# An antibody Fv against a bacterial cupin protein

Our target was a cupin domain-containing protein from Pseudomonadota, and the sequence here may be just one domain of it.

Target sequence: MERSDLIFTDDARVAIITMSAGEESPWHHHTHVAKNIVCLSGNIVLQYGLQKTRVSLSPGQIHPIPPRVIHKLINSEKEPSSYLLIQKGSYDFVPSD

Starting antibody Fv, heavy and light variable domains: VH: QVQLVQSGAEVKKPGSSVKVSCKASGYTFTSFKTHWVRQAPGQGLEWIGYIYPGDGDTEYNQKFKDKATITADESTNTAYMELSSLRSEDTAVYYCARFGRVSGYWGQGTLVTVSS VL: DIQMTQSPSTLSASVGDRVTITCSASSSVEYVHWYQQKPGKAPKLLIYTTSNLQSGVPARFSGSGSGTEFTLTISSLQPDDFATYYCHQFQTPPYTFGQGTKVEVK

Folding the sequences together gives this model.
């Protein structure tokens, strides 16, 4: 993933994230971060929660990810996709096994 | 100005317990994790765990989960770490800290000495 | 657990030398912080997020790297720079430090 940070502090991040074709994040959650993602280009698939709900985001679509909600981001396209990342809160990264 | 001020040095006997305090100022205590780090004499830094005072959530390094108990008091902006069943190998300087993307604030350290 | 391995463990140098310290992560991390510690004192943040100098840190310090390999460089060692240096990841618990690099007088 490539990142372009617009805001980068101890309790906030606003960044443009570009995912390569077929790229996936691990399953993870944040304990004290409220997260929002906005698709900017291509298509971003969000899977979240214990039921692994799957949502496809087209450009301009937004989805919240509350604290402690496990999630995964996927670019299943053959081209790069990008999204705006908005995080507020005390950052951590907790992988799910 | 972010400050973390710790309680003073302690000398303890094996088998006893100790509670170290860390008073925070200059920031919203409930919005940031307070971490604890150990440094044994002549050794490196070891992460013990944290508390998030806003909801009381804790996380521990598995090495210390049966040794350390981390708490906080929102009304006094103070984090605590209690070490139980002290042994001589628990002799170390213990730091509280606030870690962040663009910061790393440390208390002055508290020497805990365990000797018979 | 992400292991952080520093090299070398001890480095003997003279004033004016270029000093390079490496930090290797057992798996990829987004960035590291670098701390300086002198005897009897708490660690002091030198470089945050791999390459950014903390306020008040002399320009002779620099950091670089990505993925699993990170470096701290002191371009011209000064008497005040004899200390122990640590890299730190705090992305994923347990939040591990490198074992430290002691920079001492040759």
């Amino acid at each position: 993933m490539e990142r372009s940070d617009l805001i980068f502090t101890d309790d906030a991040r606003v960044a443009i994230i570009t995912m390569s074709a077929g790229e996936e994040s691990p399953w993870h959650h944040h304990t004290h971060v409220a997260k929002n993602i906005v698709c900017l280009s291509g298509n971003i698939v969000l899977q979240y929660g214990l039921q692994k709900t799957r949502v496809s985001l087209s450009p301009g679509q937004i989805h919240p990810i509350p604290p402690r909600v496990i999630h995964k981001l996927i670019n299943s396209e053959k081209e790069p996709s990008s999204y705006l990342l908005i995080q507020k809160g005390s950052y951590d990264f907790v992988p799910s096994d | 100005q972010v400050q973390l001020v710790q309680s003073g040095a302690e000398v303890k006997k094996p088998g006893s317990s100790v509670k170290v305090s860390c008073k925070a100022s200059g920031y919203t205590f409930t919005s940031f994790k307070t971490h604890w780090v150990r440094q044994a004499p002549g050794q490196g830094l070891e992460w013990i765990g944290y508390i998030y005072p806003g909801d009381g959530d804790t996380e521990y390094n598995q090495k210390f989960k049966d040794k350390a108990t981390i708490t906080a008091d929102e009304s006094t902006n103070t984090a605590y770490m209690e070490l139980s069943s002290l042994r001589s190998e628990d002799t170390a300087v213990y730091y509280c800290a606030r870690f962040g993307r663009v910061s790393g604030y440390w208390g002055q350290g508290t020497l805990v000495t365990v000797s018979s | 657990d992400i292991q952080m391995t520093q090299s070398p463990s001890t480095l003997s140098a003279s004033v004016g030398d270029r000093v390079t310290i490496t930090c290797s992560a057992s798996s990829s991390v987004e960035y590291v912080h670098w701390y300086q510690q002198k005897p009897g004192k708490a660690p002091k943040l030198l470089i945050y997020t791999t390459s950014n100098l903390q306020s008040g840190v002399p320009a002779r310090f620099s950091g670089s790297g990505s993925g699993t390999e990170f470096t701290l460089t002191i371009s011209s060692l000064q008497p005040d720079d004899f200390a122990t240096y640590y890299c730190h990841q705090f992305q994923t618990p347990p939040y591990t430090f490198g074992q430290g690099t002691k920079v001492e007088v040759k």

The site on the target combined strand residues, including Arg3, Phe8, Thr9, Arg13 and Gln87, with loop residues: Asp10 and Asp11, Thr31 and His32, Arg68, and the stretch from Ser90 to Pro95. Numbering ran sequentially along each chain, without any antibody convention.

Every structure and outcome was computed, not measured, with each effect judged by comparing predicted interfaces. A script chose the swaps, and each mutant was built on and compared with the best design so far, which we will call the baseline.

## Heavy-chain Gly100→Arg and light-chain Tyr31→Glu

This mutant ranked far worse than the starting design. In CDR-H3, Gly100 had only grazed target Asp10, whereas arginine lay against it and hydrogen-bonded to its backbone. Next door, however, heavy-chain Arg101 lost its hold on target Thr9 and its backbone bond to Asp10. In CDR-L1, glutamate gave up the tyrosine's contact with target Phe8. A disturbed loop and a lost aromatic partner could both have contributed.

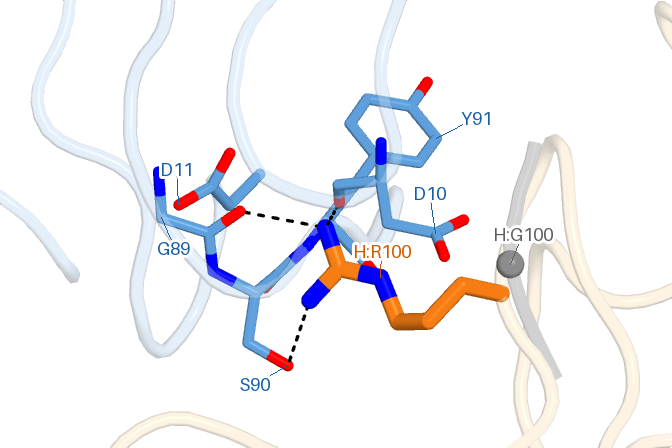
Heavy-chain Gly100→Arg near target Asp10, Asp11 and Tyr91, with the old side chain in gray, the new one in orange and target residues in blue. These views use one predicted model apiece and draw its polar contacts as dashes; some don't hold up in repeat predictions, and the text doesn't count them.

## Heavy-chain Lys33→His and Arg101→Trp

Here the modelled interface deteriorated sharply. Lys33, in CDR-H1, had touched target Thr31 and His32 and made a salt bridge with Asp92. Arg101, in CDR-H3, had nestled among target Phe8, Thr9, Arg13 and Tyr91, hydrogen-bonding to Gln87 and the Thr9 backbone. The mutant could not be placed reliably on the target, so there were no new contacts to read. A rigid indole may have fitted poorly where a flexible arginine had lain.

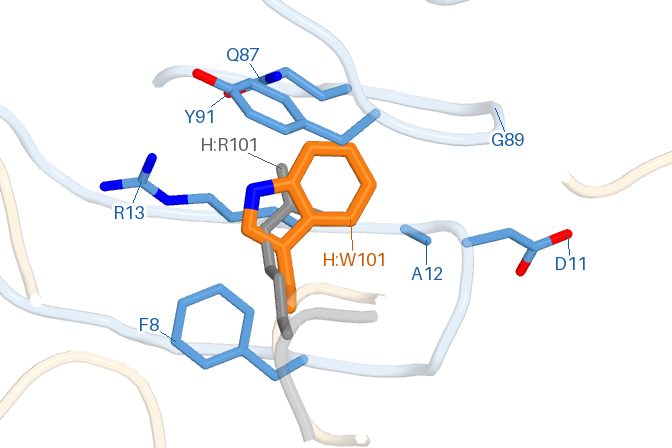
Heavy-chain Arg101→Trp with target Phe8, Arg13, Gln87 and Tyr91.

## Heavy-chain Tyr52→Gly and Asp55→Glu, light-chain Glu30→Asp and Pro93→Glu

Predicted affinity was lower for this combination. In CDR-H2, glycine removed the ring that had rested on target His32 and Ser90. Glu55 kept neither the aspartate's hydrogen bond to target His32 nor its salt bridge with Arg68. In CDR-L1, the shorter Asp30 lost the salt bridges to target Arg3 and Arg13, while Glu93 in CDR-L3 brought negative charge close to target Asp92. We could not divide the blame, but notice that keeping a charge did not guarantee keeping its salt bridges.

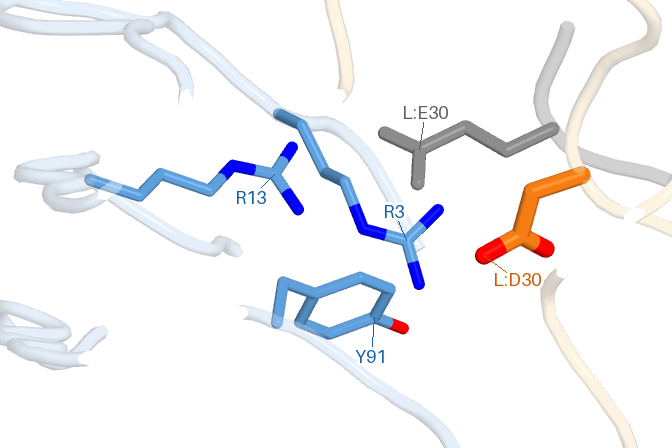
Light-chain Glu30→Asp with target Arg3, Arg13 and Tyr91.

## Heavy-chain Arg101→Glu and light-chain Pro93→Ile

This pair also ranked worse. You might have expected glutamate to help, since Arg101 sat near the like-charged target Arg13, and Glu101 did form a salt bridge there. But it lost the hydrogen bonds to target Thr9, Asp10 and Gln87, which may have been worth more. Light-chain Ile93 made no lasting contact where proline had brushed target Phe93, and its neighbour Thr92 came away from target Pro95.

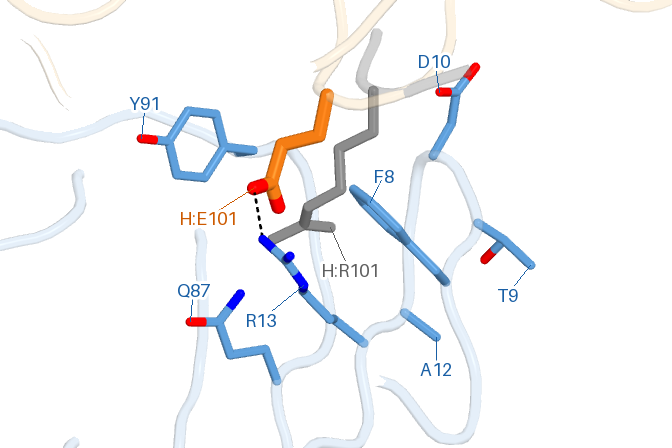
Heavy-chain Arg101→Glu with target Thr9, Asp10, Arg13 and Gln87.

## Heavy-chain Asp55→Thr and light-chain Tyr31→Phe

The modelled interface improved, and this mutant became the baseline. Thr55 surrendered the bonds to target His32 and Arg68, but heavy-chain Tyr50 now leaned on His32 and Asp57 hydrogen-bonded to it. Heavy-chain Lys33 gained a bond to the backbone of target Tyr91. Without its hydroxyl, the ring at light-chain 31 traded target Phe8 for Tyr91. These rearrangements may have outweighed the lost salt bridge, though neither swap was tested alone.

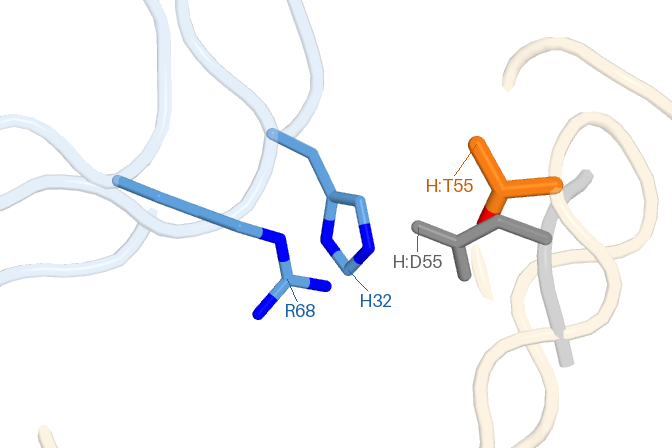
Heavy-chain Asp55→Thr beside target His32 and Arg68.

## Heavy-chain Lys33→His and Gly56→Asp

These swaps were predicted to diminish binding. His33 hydrogen-bonded to target Thr31 and Ser90, but lacked the lysine's salt bridge with Asp92 and its bond to the Tyr91 backbone. Heavy-chain Tyr50 and Tyr52 also lost contact with target His32 and Ser90, respectively. Position 56 stayed off the target with either residue, although replacing a flexible glycine could have strained CDR-H2.

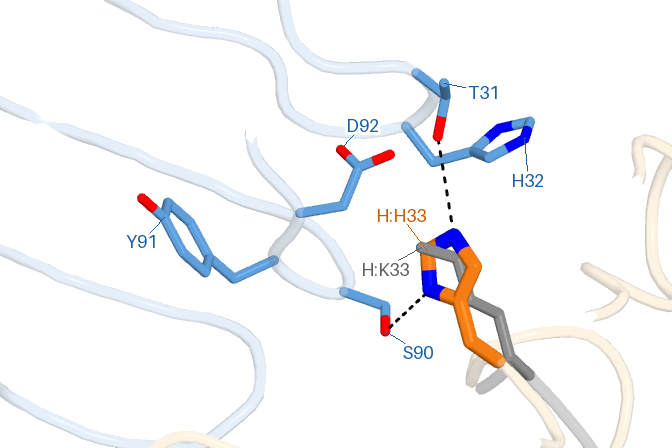
Heavy-chain Lys33→His among target Thr31, His32, Ser90 and Asp92.

## Heavy-chain Phe32→Tyr and Arg101→Thr

The mutant ranked below the baseline. Phe32, in CDR-H1, had lain against target Asp10 and Asp11, which tyrosine only skimmed. Thr101 still touched target Phe8 and Tyr91 and bonded to the backbone of Thr9 and Asp10, but no longer reached Gln87. Removing the like charge beside target Arg13 had again brought no net gain, perhaps because the arginine's reach mattered more.

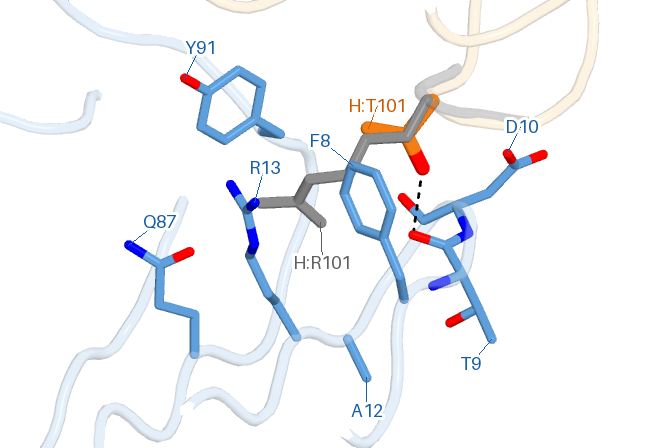
Heavy-chain Arg101→Thr with target Phe8, Thr9, Gln87 and Tyr91.

## Heavy-chain Tyr50→Gln and Gly100→Tyr

Predicted affinity fell with this pair. Gln50, in CDR-H2, abandoned the ring contact with target His32, and heavy-chain Lys33 slipped off that residue too. Tyr100 added contacts with target Asp10 and Tyr91, but light-chain Glu30 and Phe31 lost theirs with Tyr91. As with arginine earlier, a large residue at position 100 seemed to gain contacts at other residues' expense.

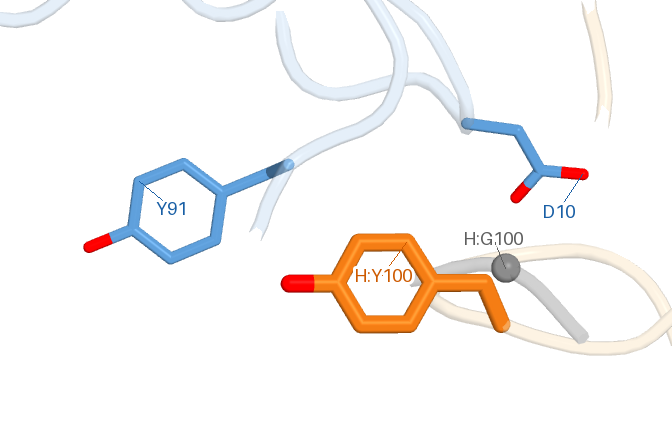
Heavy-chain Gly100→Tyr near target Asp10 and Tyr91.

## Heavy-chain Arg98→Lys and Val102→Arg

The modelled interface deteriorated, and the contacts did little to explain why. Both swaps were in CDR-H3. Lys98 preserved the salt bridge with target Asp10, and Arg102, like valine, touched target Phe8 and bonded to Asp10 through its own backbone. The only evident loss was the packing between heavy-chain Arg101 and target Thr9.

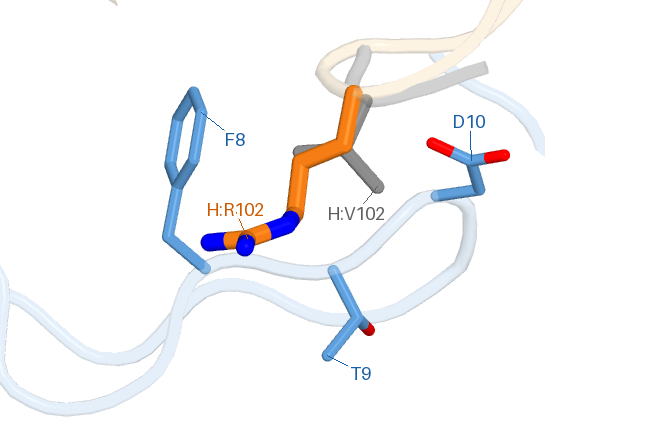
Heavy-chain Val102→Arg beside target Phe8, Thr9 and Asp10.

## Heavy-chain Ser31→Gly and light-chain Phe31→His

This mutant ranked better and took over as the baseline. Glycine dropped a faint CDR-H1 contact with target Ser90. Light-chain His31 left target Tyr91 and only brushed Phe8. Heavy-chain Lys33 even lost its bonds to target Tyr91 and Asp92, while heavy-chain Glu59 came near the like-charged Asp92. The contacts did not account for the gain, but the Lys33 salt bridge was apparently dispensable.

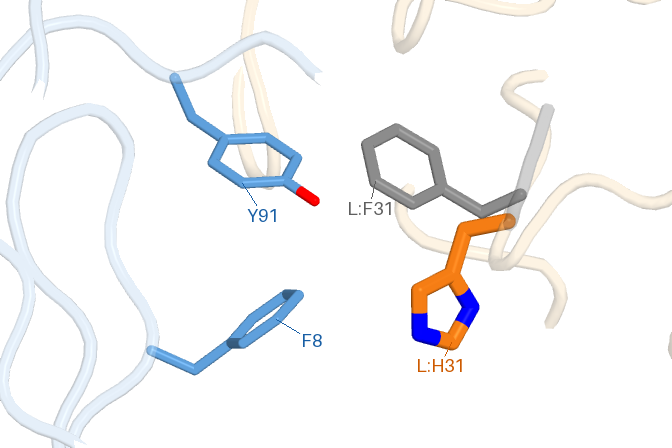
Light-chain Phe31→His with target Phe8 and Tyr91.

## Heavy-chain Gly31→Ser, Lys33→His and Thr55→Asp, light-chain Tyr95→Thr

Together these swaps were predicted to boost binding, and all were carried forward. Ser31 and Asp55 restored the starting residues, with Ser31 grazing target Ser90 and Asp55 recovering its bonds to target His32 and Arg68. Where Lys33 had merely rested against target His32 and Ser90, histidine hydrogen-bonded to both. In CDR-L3, Thr95 shed the tyrosine's marginal contacts with target Tyr91 and Asp92, and light-chain Glu30 gained a salt bridge with target Arg3.

Remember that His33 had appeared earlier in mutants that ranked worse. Its partners differed here, and so did the baseline, whose lysine had already lost its salt bridge. Its value probably depended on that context.

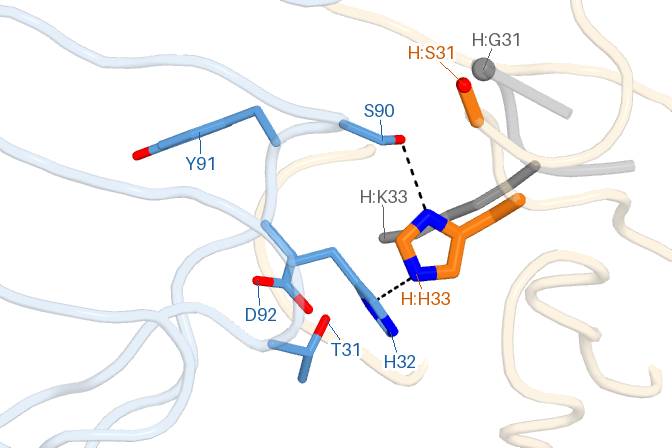
Heavy-chain Lys33→His and Gly31→Ser near target His32, Ser90 and Asp92.

## Heavy-chain Arg101→Glu and Tyr105→Phe

Predicted affinity was far lower. Glu101 again paired with target Arg13, and this time kept the backbone bond to Asp10. Gone were the arginine's hydrogen bonds to target Gln87 and to the backbone of Thr9 and Ala12. Position 105, in CDR-H3, only skimmed target Asp10 with either ring, so the contacts pointed toward position 101. Glutamate is short and cannot donate hydrogen bonds to backbone carbonyls as arginine can.

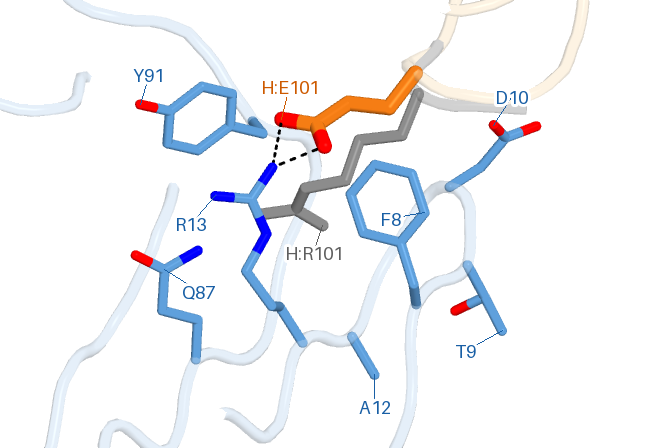
Heavy-chain Arg101→Glu with target Thr9, Ala12, Arg13 and Gln87.

## Heavy-chain His33→Thr and Tyr52→Leu

This combination ranked worse than the baseline. The smaller Thr33 scarcely reached target His32 and Ser90, losing the histidine's hydrogen bonds. Leu52 still lay against target His32, but heavy-chain Asp55 lost its bonds to His32 and Arg68. New hydrogen bonds from heavy-chain Ser31 and Tyr50 apparently could not make up for the disrupted polar network.

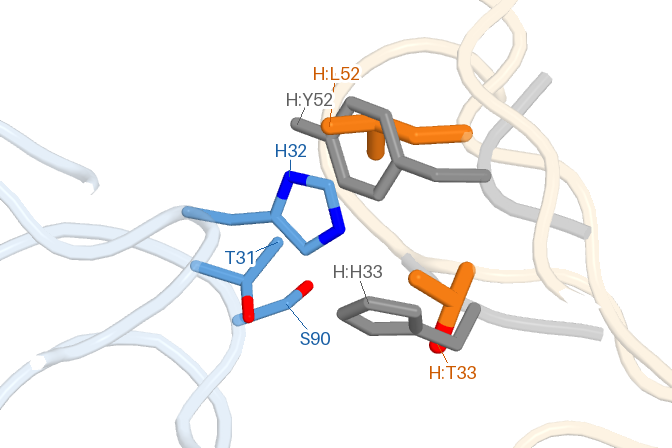
Heavy-chain His33→Thr and Tyr52→Leu around target Thr31, His32 and Ser90.

## Light-chain Thr49→Ser

With this lone swap the modelled interface improved, giving a new baseline. Serine in CDR-L2 kept the threonine's contact with target Phe8, and light-chain His31 now settled against that ring as well. Removing a methyl group may have made room for a closer fit. Since nothing else was swapped, the credit belonged to this position.

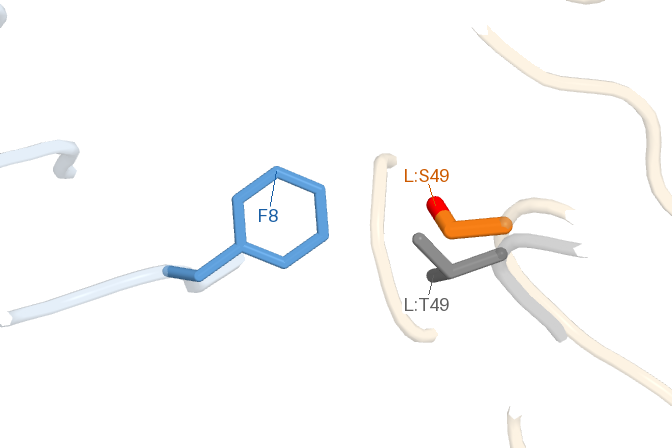
Light-chain Thr49→Ser beside target Phe8.

## Heavy-chain Phe32→Tyr and Asp55→His

These swaps were predicted to diminish binding. Tyr32 stayed against target Asp11 but lost Asp10, echoing the looser fit of tyrosine here earlier. His55 touched target His32 without the aspartate's hydrogen bond or its salt bridge to Arg68, although heavy-chain Asp57 picked up a bond to His32. Either swap could have been responsible.

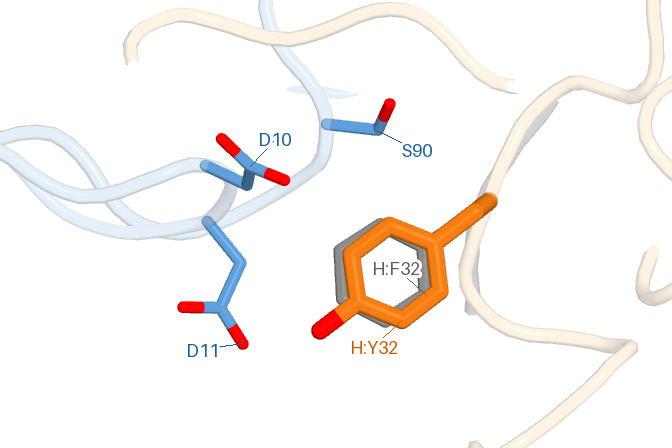
Heavy-chain Phe32→Tyr near target Asp10, Asp11 and Ser90.

## The resulting design and the target's preferences

The best design overall was the light-chain Thr49→Ser mutant, which ranked far better than the start and had a confidently predicted interface. Its net changes were heavy-chain Lys33→His and light-chain Tyr31→His, Thr49→Ser and Tyr95→Thr.

Final sequence: VH: QVQLVQSGAEVKKPGSSVKVSCKASGYTFTSFHTHWVRQAPGQGLEWIGYIYPGDGDTEYNQKFKDKATITADESTNTAYMELSSLRSEDTAVYYCARFGRVSGYWGQGTLVTVSS VL: DIQMTQSPSTLSASVGDRVTITCSASSSVEHVHWYQQKPGKAPKLLIYSTSNLQSGVPARFSGSGSGTEFTLTISSLQPDDFATYYCHQFQTPPTTFGQGTKVEVK

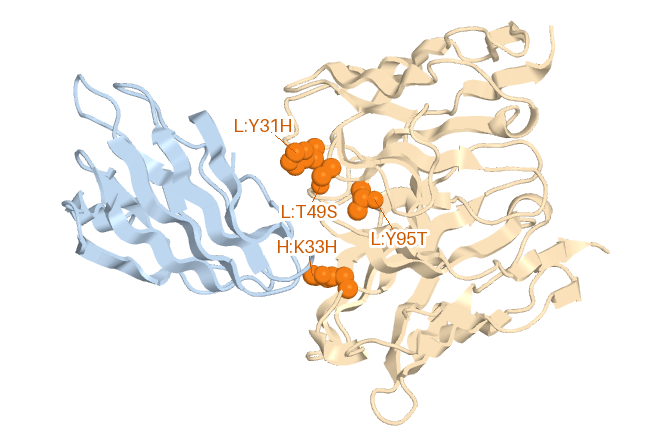
The whole final complex, with the target in pale blue, the binder in pale orange and side chains that differ from the start as orange spheres.

So what did this target want? At the centre, the predictions favored a long hydrogen-bond donor, heavy-chain Arg101, reaching target Gln87 and the backbone of Thr9 and Ala12 despite the nearby Arg13. Every mutant that replaced it ranked worse, though each carried another swap. Around target Asp10, they favored keeping heavy-chain Arg98 for its charge, Ser103 and the Val102 backbone for hydrogen bonds, and Phe32 for packing.

At target His32, Ser90 and Arg68, the favored arrangement was heavy-chain His33 for hydrogen bonds, an aromatic Tyr52, and the short acids Asp55 and Asp57, although threonine had been tolerated at 55. On the light chain, it was Glu30 spanning target Arg3 and Arg13, with His31 and a small Ser49 against target Phe8. Light-chain Gln91 and Thr92, never varied, held the backbone of target Phe93.

With the caution that these swaps came in combinations, the predictions argued against bulk at heavy-chain 100, tyrosine at heavy-chain 32, a shorter acid at light-chain 30, and above all trading the hydrogen bonds of heavy-chain Arg101 for a salt bridge.